A nanobody against Clostridium shikimate kinase

The target was shikimate kinase from Clostridium: MKLLETNIVLIGMPGCGKTTIGKKLSEKIGVKFCDVDEYIVNYTKKSIGELFLKGEDYFRRIEREAIKELSKEYPQIIATGGGVVKDSRNINELKKNGTIIFINRPLENILSDINIKERPLLKEKPEKLYDIYKERYKLYKGYCNKEIINKNLYNCIDDICNYIKI

The starting nanobody, numbered sequentially rather than by an antibody scheme: QVQLQESGGGLVQAGDSLRLSCTTSGSLSSFPTMGWFRQAPGEEREFGASIFRSGITEYADSVKGRFTISRDNAKNTVYLQMNSLKAEDTAVYYCAASRRLVYDDADEYDYWGQGTQVTVSS

A model of the two together, with the target as the first chain:
């Protein structure tokens, strides 16, 4: 197993498992894990929801700053927010010192987790997840170095390690 | 303690350019956000421009395209280059710093300079 020399950057839909995968990869490889949204909360002292109340553009500029700062340090594992691909400048920064892995979790599996936790209130929201997928799938696919299917957490982690040769 | 000192204000004619400077007593890189605000007589303090540590900038619509904020970490200085000045740009200009990622809300800036007067005559 070789030492990681650059960042592993996880992109994908909300609920695709980026944070869980990132934490387990961090334990397995022995490198630092960073969640971009957690960084933003720490440096604004506001929740992501509070930032979005001021407007999506407001949040996206703060997100861009966070990504520029985090991308300078390596090696580490970076889990990104689902909308990071809406601005190609984020991808350009992340690629400077990192390999971008698109975690593709089937939408039915994402929805299954939501349904388990928030029964009937989620009937009003399933369409939003499909809309986000239609808007963003081509971006995730086009920007990534590698797409990996997350149907099984441990298989997904093994696939990432095999691709990175770790 | 953190101290911010503005300089470069003065009396100019409409259409002129002016460059404001703001020096910090500590390392400029310790502030995630630096900003310029302005206050005309009888009005509330208004956002002008902000710059993040990485160099990402934001501007109020009223100054966009005419003002440029920049930073020089080696000199611990933030600049506001003001071009095509108008009478309505007349104000006291304040430099501000934050320990947080913020940009257009004055209440979220932790440290302020004393201000420098800019007067634009017609």
């Amino acid at each position: 197993m070789k030492l990681l020399e650059t960042n592993i950057v996880l992109i994908g839909m909300p609920g695709c498992g980026k944070t869980t995968i990132g934490k387990k990869l961090s334990e397995k490889i022995g490198v630092k894990f960073c969640d971009v949204d957690e960084y933003i909360v720490n440096y604004t002292k506001k929740s992501i929801g509070e930032l979005f109340l001021k407007g999506e553009d407001y949040f996206r500029r703060i997100e861009r700053e966070a990504i520029k700062e985090l991308s300078k340090e390596y090696p580490q594992i970076i889990a990104t927010g689902g909308g990071v691909v809406k601005d190609s400048r984020n991808i350009n920064e992340l690629k400077k010192n990192g390999t971008i892995i698109f975690i593709n979790r089937p939408l039915e599996n994402i929805l299954s987790d939501i349904n388990i936790k928030e029964r009937p209130l989620l009937k009003e929201k399933p369409e939003k997840l499909y809309d986000i997928y239609k808007e963003r799938y081509k971006l995730y696919k086009g920007y990534c170095n590698k797409e990996i299917i997350n149907k099984n957490l441990y298989n997904c982690i093994d696939d990432i390690c095999n691709y990175i040769k770790i | 303690q953190v101290q911010l000192q503005e300089s470069g204000g003065g009396l100019v004619q409409a259409g002129d350019s002016l460059r404001l400077s703001c020096t910090t007593s500590g390392s400029l890189s310790s502030f995630p956000t630096m900003g310029w605000f302005r206050q005309a007589p009888g009005e509330e303090r208004e956002f002008g421009a902000s710059i993040f540590r990485s160099g990402i900038t934001e501007y109020a619509d009223s100054v966009k395209g005419r003002f440029t904020i920049s930073r020089d970490n080696a000199k611990n200085t933030v600049y506001l280059q003001m071009n095509s000045l108008k009478a309505e740009d007349t104000a006291v200009y304040y430099c501000a710093a934050s320990r947080r990622l913020v940009y257009d809300d004055a209440d979220e800036y932790d440290y302020w300079g004393q201000g420098t007067q800019v007067t634009v005559s017609s």

Every structure and binding outcome described here was computed, not measured.

The first mutant carried Phe52→Tyr in the nanobody's CDR2, where the phenyl ring lay against target Ile62 and Glu65. The substitution was predicted to impair binding severely, and the starting design remained the parent. No reliable bound structure emerged. The added hydroxyl may have lacked room or a hydrogen-bonding partner.

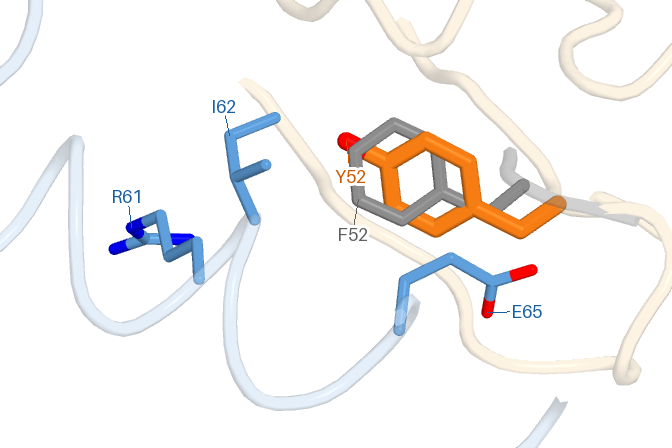
Phe52→Tyr beside target Arg61, Ile62 and Glu65, with the old side chain gray, the new one orange and target residues blue. Throughout, dashed lines are the polar contacts of just the one model drawn; some don't hold up in repeat predictions, and the text doesn't count them.

Phe52→Gly removed the same ring from Ile62 and Glu65 altogether. This too was expected to hurt badly and was discarded. The complex could not be placed with confidence, perhaps because glycine left the nonpolar surface of the target's helix uncovered.

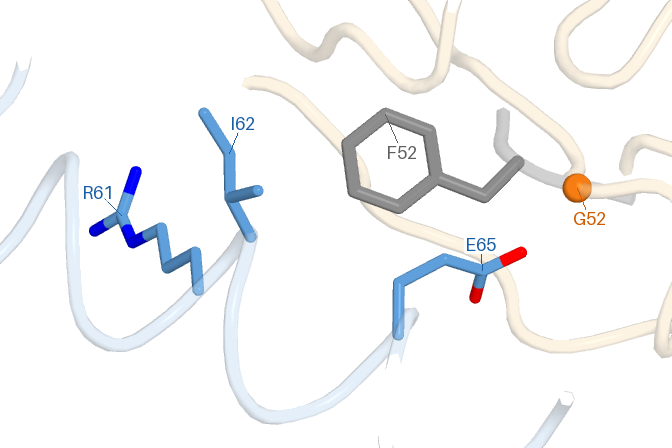
Phe52→Gly with target Arg61, Ile62 and Glu65.

Phe52→Glu exchanged that ring for an acidic side chain. Predicted binding was greatly impaired, so the parent kept its phenylalanine. With no dependable pose, the cause could only be inferred: a carboxylate would suit neither hydrophobic Ile62 nor negatively charged Glu65.

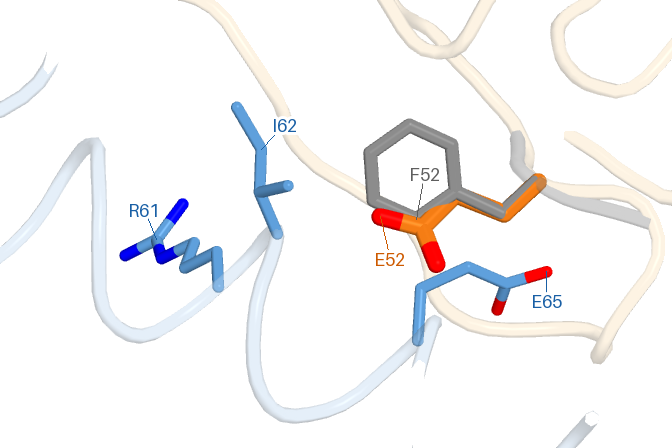
Phe52→Glu overlaid on the parent's pose, near target Arg61, Ile62 and Glu65.

In CDR3, Val102→Thr altered a residue that had no consistent contact with the target. It was predicted to improve binding greatly, and this mutant became the parent. Thr102 only grazed target Tyr58 and Ile62. Elsewhere, nanobody Arg100 came to rest on target Lys45, while nanobody Ser54 lost a backbone hydrogen bond to Lys68 and Ile56 left Glu65. These shifts hardly explained so large a gain. Exchanging a methyl for a hydroxyl may have favored a better loop conformation.

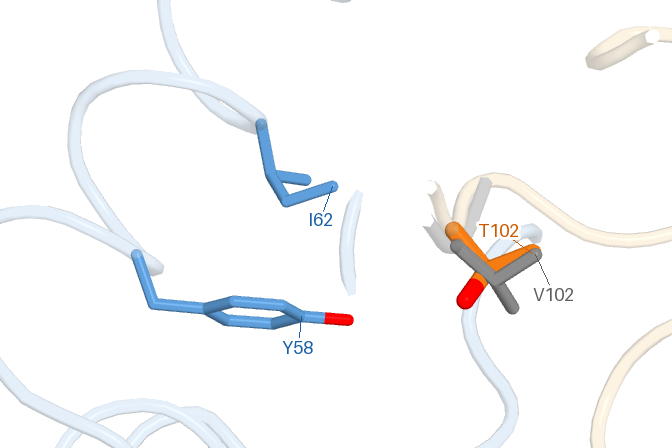
Val102→Thr with target Tyr58 and Ile62.

Leu101→Phe enlarged a CDR3 residue that touched target Tyr43, Ile62 and Glu65 and formed a backbone-to-backbone hydrogen bond with Tyr43. It was expected to hurt considerably and was set aside. No trustworthy pose was obtained; the rigid ring may have been hard to accommodate in the loop as it then stood.

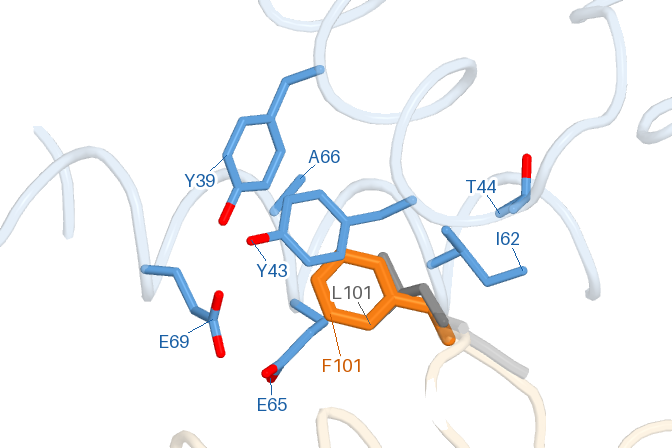
Leu101→Phe among target Tyr39, Tyr43, Ile62, Glu65 and Glu69.

Asp105→Glu lengthened the CDR3 side chain that formed a salt bridge with target Lys54. The change was predicted to impair binding, and the parent was retained. Glu105 preserved the bridge and also lay against the lysine, so the contacts offered no clear explanation.

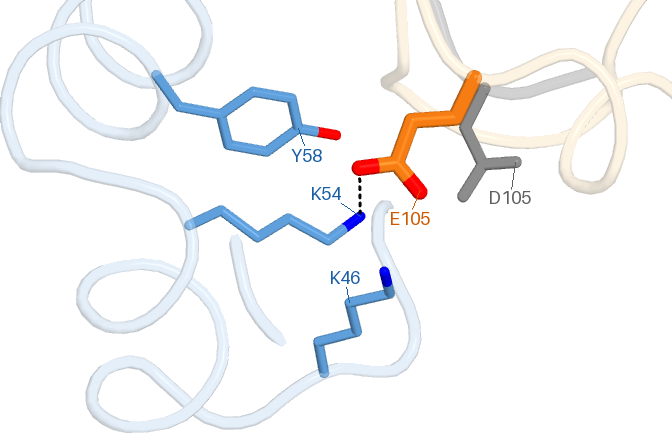
Asp105→Glu with target Lys46, Lys54 and Tyr58.

The next mutant combined Leu101→Phe, Tyr103→Ile and Asp105→Glu. In the parent's CDR3, Leu101 touched target Tyr43, Ile62 and Glu65, Tyr103 rested on Tyr58 and Arg61, and Asp105 paired with Lys54. Together the substitutions were predicted to improve binding, and all three were carried forward. Phe101 kept the leucine's contacts and backbone hydrogen bond while reaching target Tyr39, Ala66 and Glu69. Ile103 added Ile62 to the tyrosine's partners, and Glu105 held Lys54. Since two of these substitutions had been unfavorable alone, their effects apparently depended on their neighbors. The smaller Ile103 may have let the loop accommodate Phe101, but it was never tested separately.

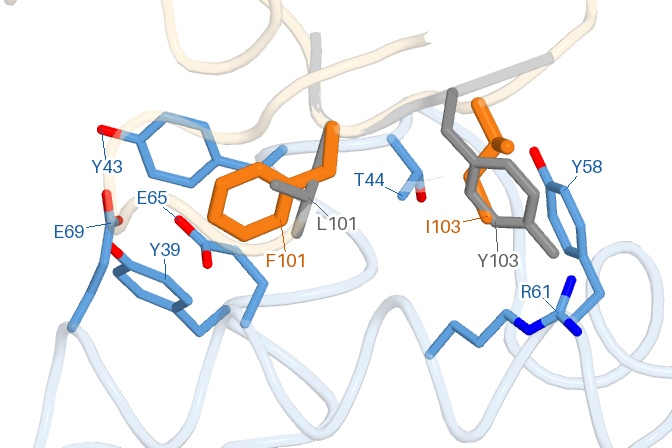
Leu101→Phe and Tyr103→Ile with target Tyr39, Tyr43, Tyr58, Arg61 and Glu65.

Ser54→Phe in CDR2 was then joined with Phe101→Gly and Thr102→Val in CDR3. Ser54 had hydrogen-bonded to target Glu65 and touched Lys68, Phe101 had filled the patch around Tyr43 and Ile62, and Thr102 had skimmed Tyr58 and Ile62. The set was expected to hurt greatly and was dropped. It gave no credible complex. Lost hydrogen bonding, an emptied patch and the reversal of an earlier gain could each have contributed.

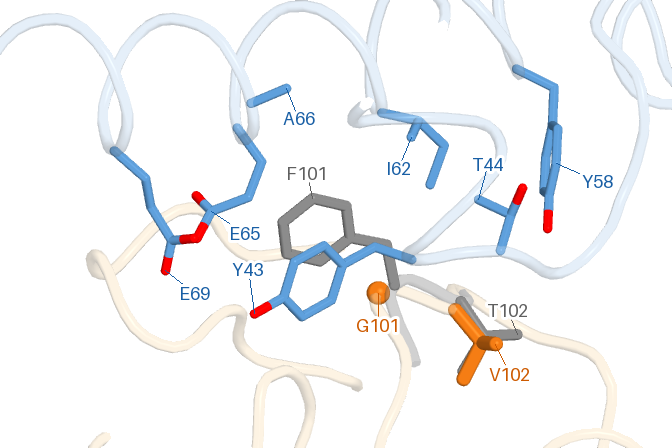
Phe101→Gly and Thr102→Val overlaid on the parent's pose, with target Tyr43, Tyr58, Ile62 and Glu65.

Another mutant carried Phe52→Gln, Arg53→Lys and Thr102→His. These replaced the ring on target Ile62 and Glu65, a CDR2 salt bridge to Glu69, and the light contact with Tyr58 and Ile62. A steep decline in binding was predicted, leaving the parent in place. The pose was uncertain. Losing Phe52 was a plausible cause, given the single mutants, though the other substitutions could not be cleared.

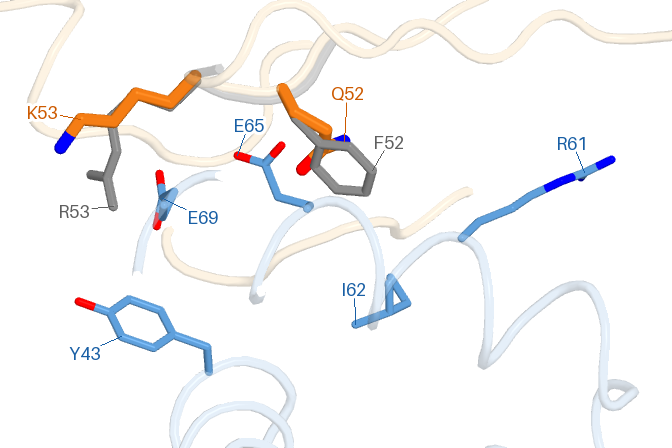
Arg53→Lys and Phe52→Gln overlaid on the parent's pose, with target Ile62, Glu65 and Glu69.

Phe52→Tyr was revisited alongside Arg53→Leu and Arg100→His. Phe52 and Arg53 had the contacts just described, while Arg100 in CDR3 lay against target Thr44 and Lys45. This combination was predicted to impair binding sharply and was not kept. Again no reliable pose emerged. Tyr52 had already fared poorly alone, and leucine could not form a salt bridge with Glu69, but the individual effects remained unresolved.

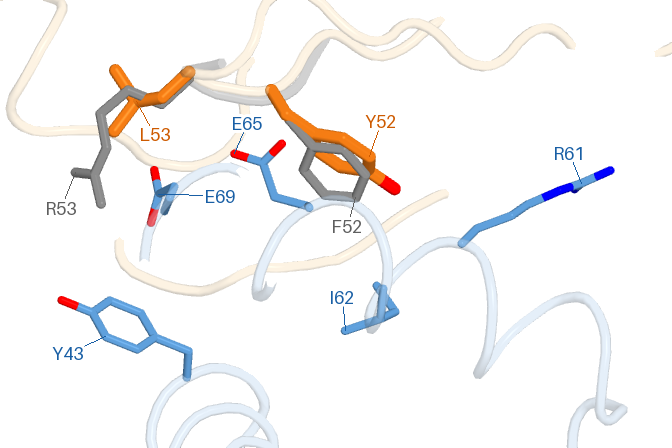
Phe52→Tyr and Arg53→Leu overlaid on the parent's pose, with target Ile62, Glu65 and Glu69.

In CDR1, Pro32→Ile replaced a residue resting on target Tyr43. It was expected to hurt substantially, and proline stayed. Ile32 still touched Tyr43, and nanobody Glu105 gained a salt bridge to target Lys46, but nanobody Ser54 lost its backbone hydrogen bond to Glu65. Proline's constrained backbone may have helped position the surrounding loops.

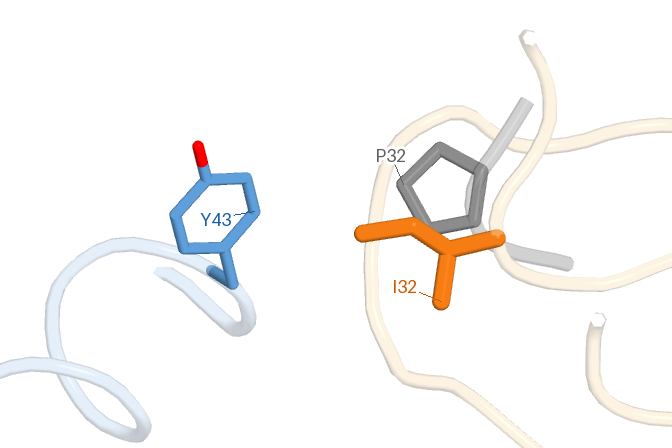
Pro32→Ile beside target Tyr43.

Glu108→Asp shortened the CDR3 side chain paired with target Lys46. Predicted binding was essentially unchanged, and the parent kept Glu108. Asp108 made the same salt bridge, suggesting that the flexible lysine, itself on a loop, could meet either acid.

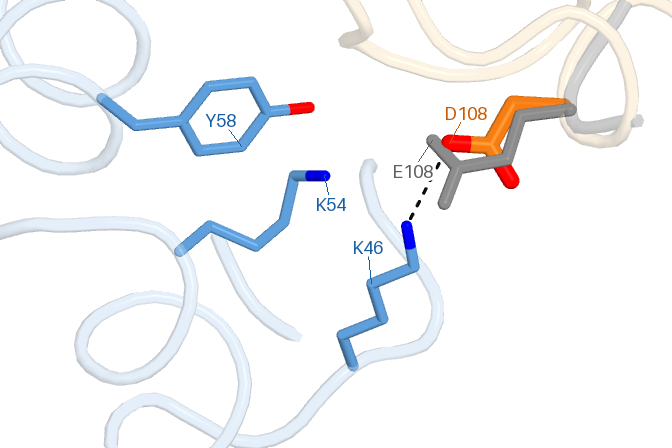
Glu108→Asp with target Lys46, Lys54 and Tyr58.

Glu58→Asp made the same shortening in CDR2, where glutamate lay along target Arg61 and formed a salt bridge with it. This was predicted to impair binding markedly and was rejected. Asp58 kept both interactions, while nanobody Ile56 gained contact with target Glu65 and nanobody Asp104 paired with Lys54. The contacts did not account for the loss, although a shorter reach to the helix might have strained the pose.

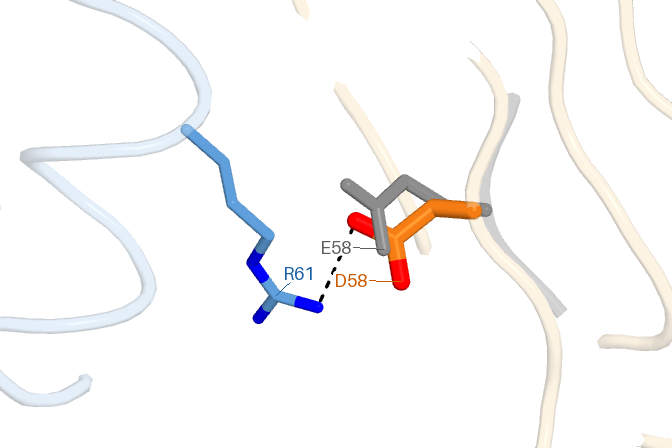
Glu58→Asp beside target Arg61.

Ser54→Arg introduced a long, positive side chain where the nanobody's serine hydrogen-bonded to target Glu65 and touched Lys68. It was expected to hurt a great deal, so serine was retained. Arg54 spread across target Glu65, Lys68, Glu69 and Lys72 and made backbone hydrogen bonds to Glu65 and Lys68; nanobody Arg53 and Ile56 also gained contacts with Glu65. However, the serine's side-chain hydrogen bond was gone, and the new charge sat near Lys72. These costs probably outweighed the broader contact.

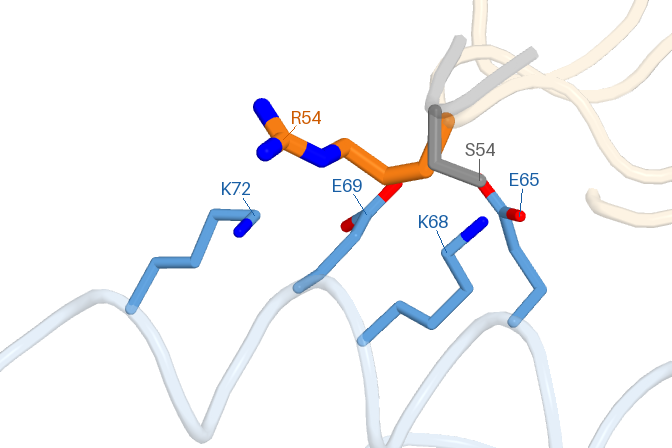
Ser54→Arg with target Glu65, Lys68, Glu69 and Lys72.

Phe101→Ile reduced the CDR3 residue that spanned target Tyr39, Tyr43, Ile62, Glu65, Ala66 and Glu69. It was predicted to improve binding and was adopted. Ile101 kept the backbone hydrogen bond to Tyr43 and touched only Tyr43, Ile62 and Glu65, while nanobody Arg53 settled against Glu69. A compact, branched side chain may have fitted the heart of the patch more comfortably and left room for the arginine.

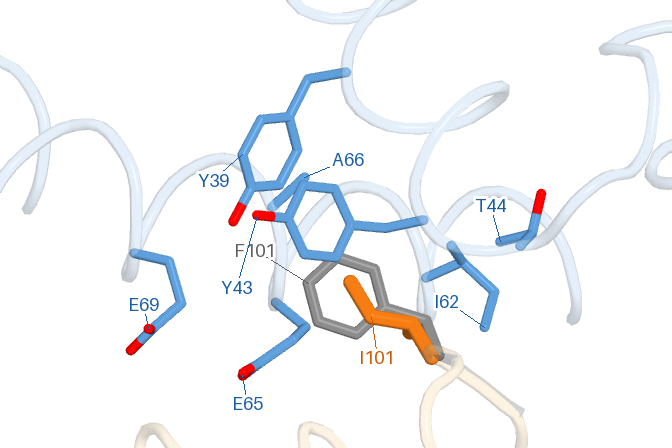
Phe101→Ile among target Tyr39, Tyr43, Ile62, Glu65 and Glu69.

That mutant was the best design overall, with a confidently modelled interface and predicted binding far better than the start. It carried Leu101→Ile, Val102→Thr, Tyr103→Ile and Asp105→Glu, all in CDR3.

Its sequence was: QVQLQESGGGLVQAGDSLRLSCTTSGSLSSFPTMGWFRQAPGEEREFGASIFRSGITEYADSVKGRFTISRDNAKNTVYLQMNSLKAEDTAVYYCAASRRITIDEADEYDYWGQGTQVTVSS

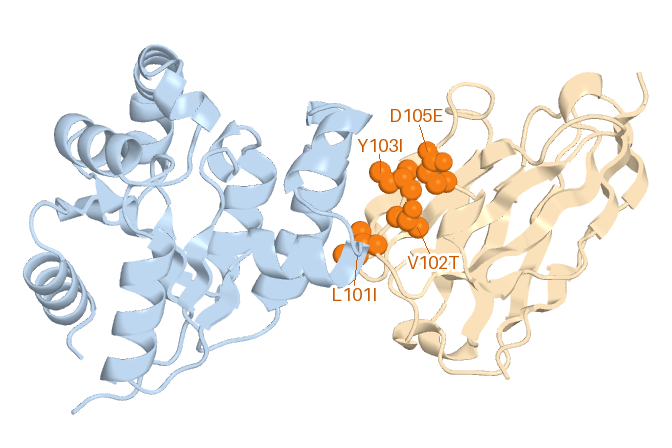
The final complex, with the target pale blue, the nanobody pale orange and side chains differing from the start as orange spheres.

On this largely helical target surface, the predictions favored a snug hydrophobic center bordered by complementary charges. The center called for phenylalanine at nanobody position 52 against target Glu65, and a compact aliphatic residue at 101 against Tyr43 and Ile62, with its backbone bonded to Tyr43. Threonine was preferred to valine at 102, and Ile103 covered target Tyr58, Arg61 and Ile62. Proline at 32 and a small hydrogen-bonding serine at 54 were worth preserving, while nanobody Ile56 rested on target Arg64 and Lys68, and Arg100 on Thr44 and Lys45.

At the border, the favored design paired nanobody Arg53 with target Glu69, and the acids at 58, 105 and 108 with target Arg61, Lys54 and Lys46, respectively. Position 58 needed the longer glutamate, 108 accepted either acid, and Glu105 was favored only in combination with other CDR3 substitutions. The predictions argued against replacing Phe52, placing a bulky positive side chain near target Lys72, or assuming that broader contact meant a better fit.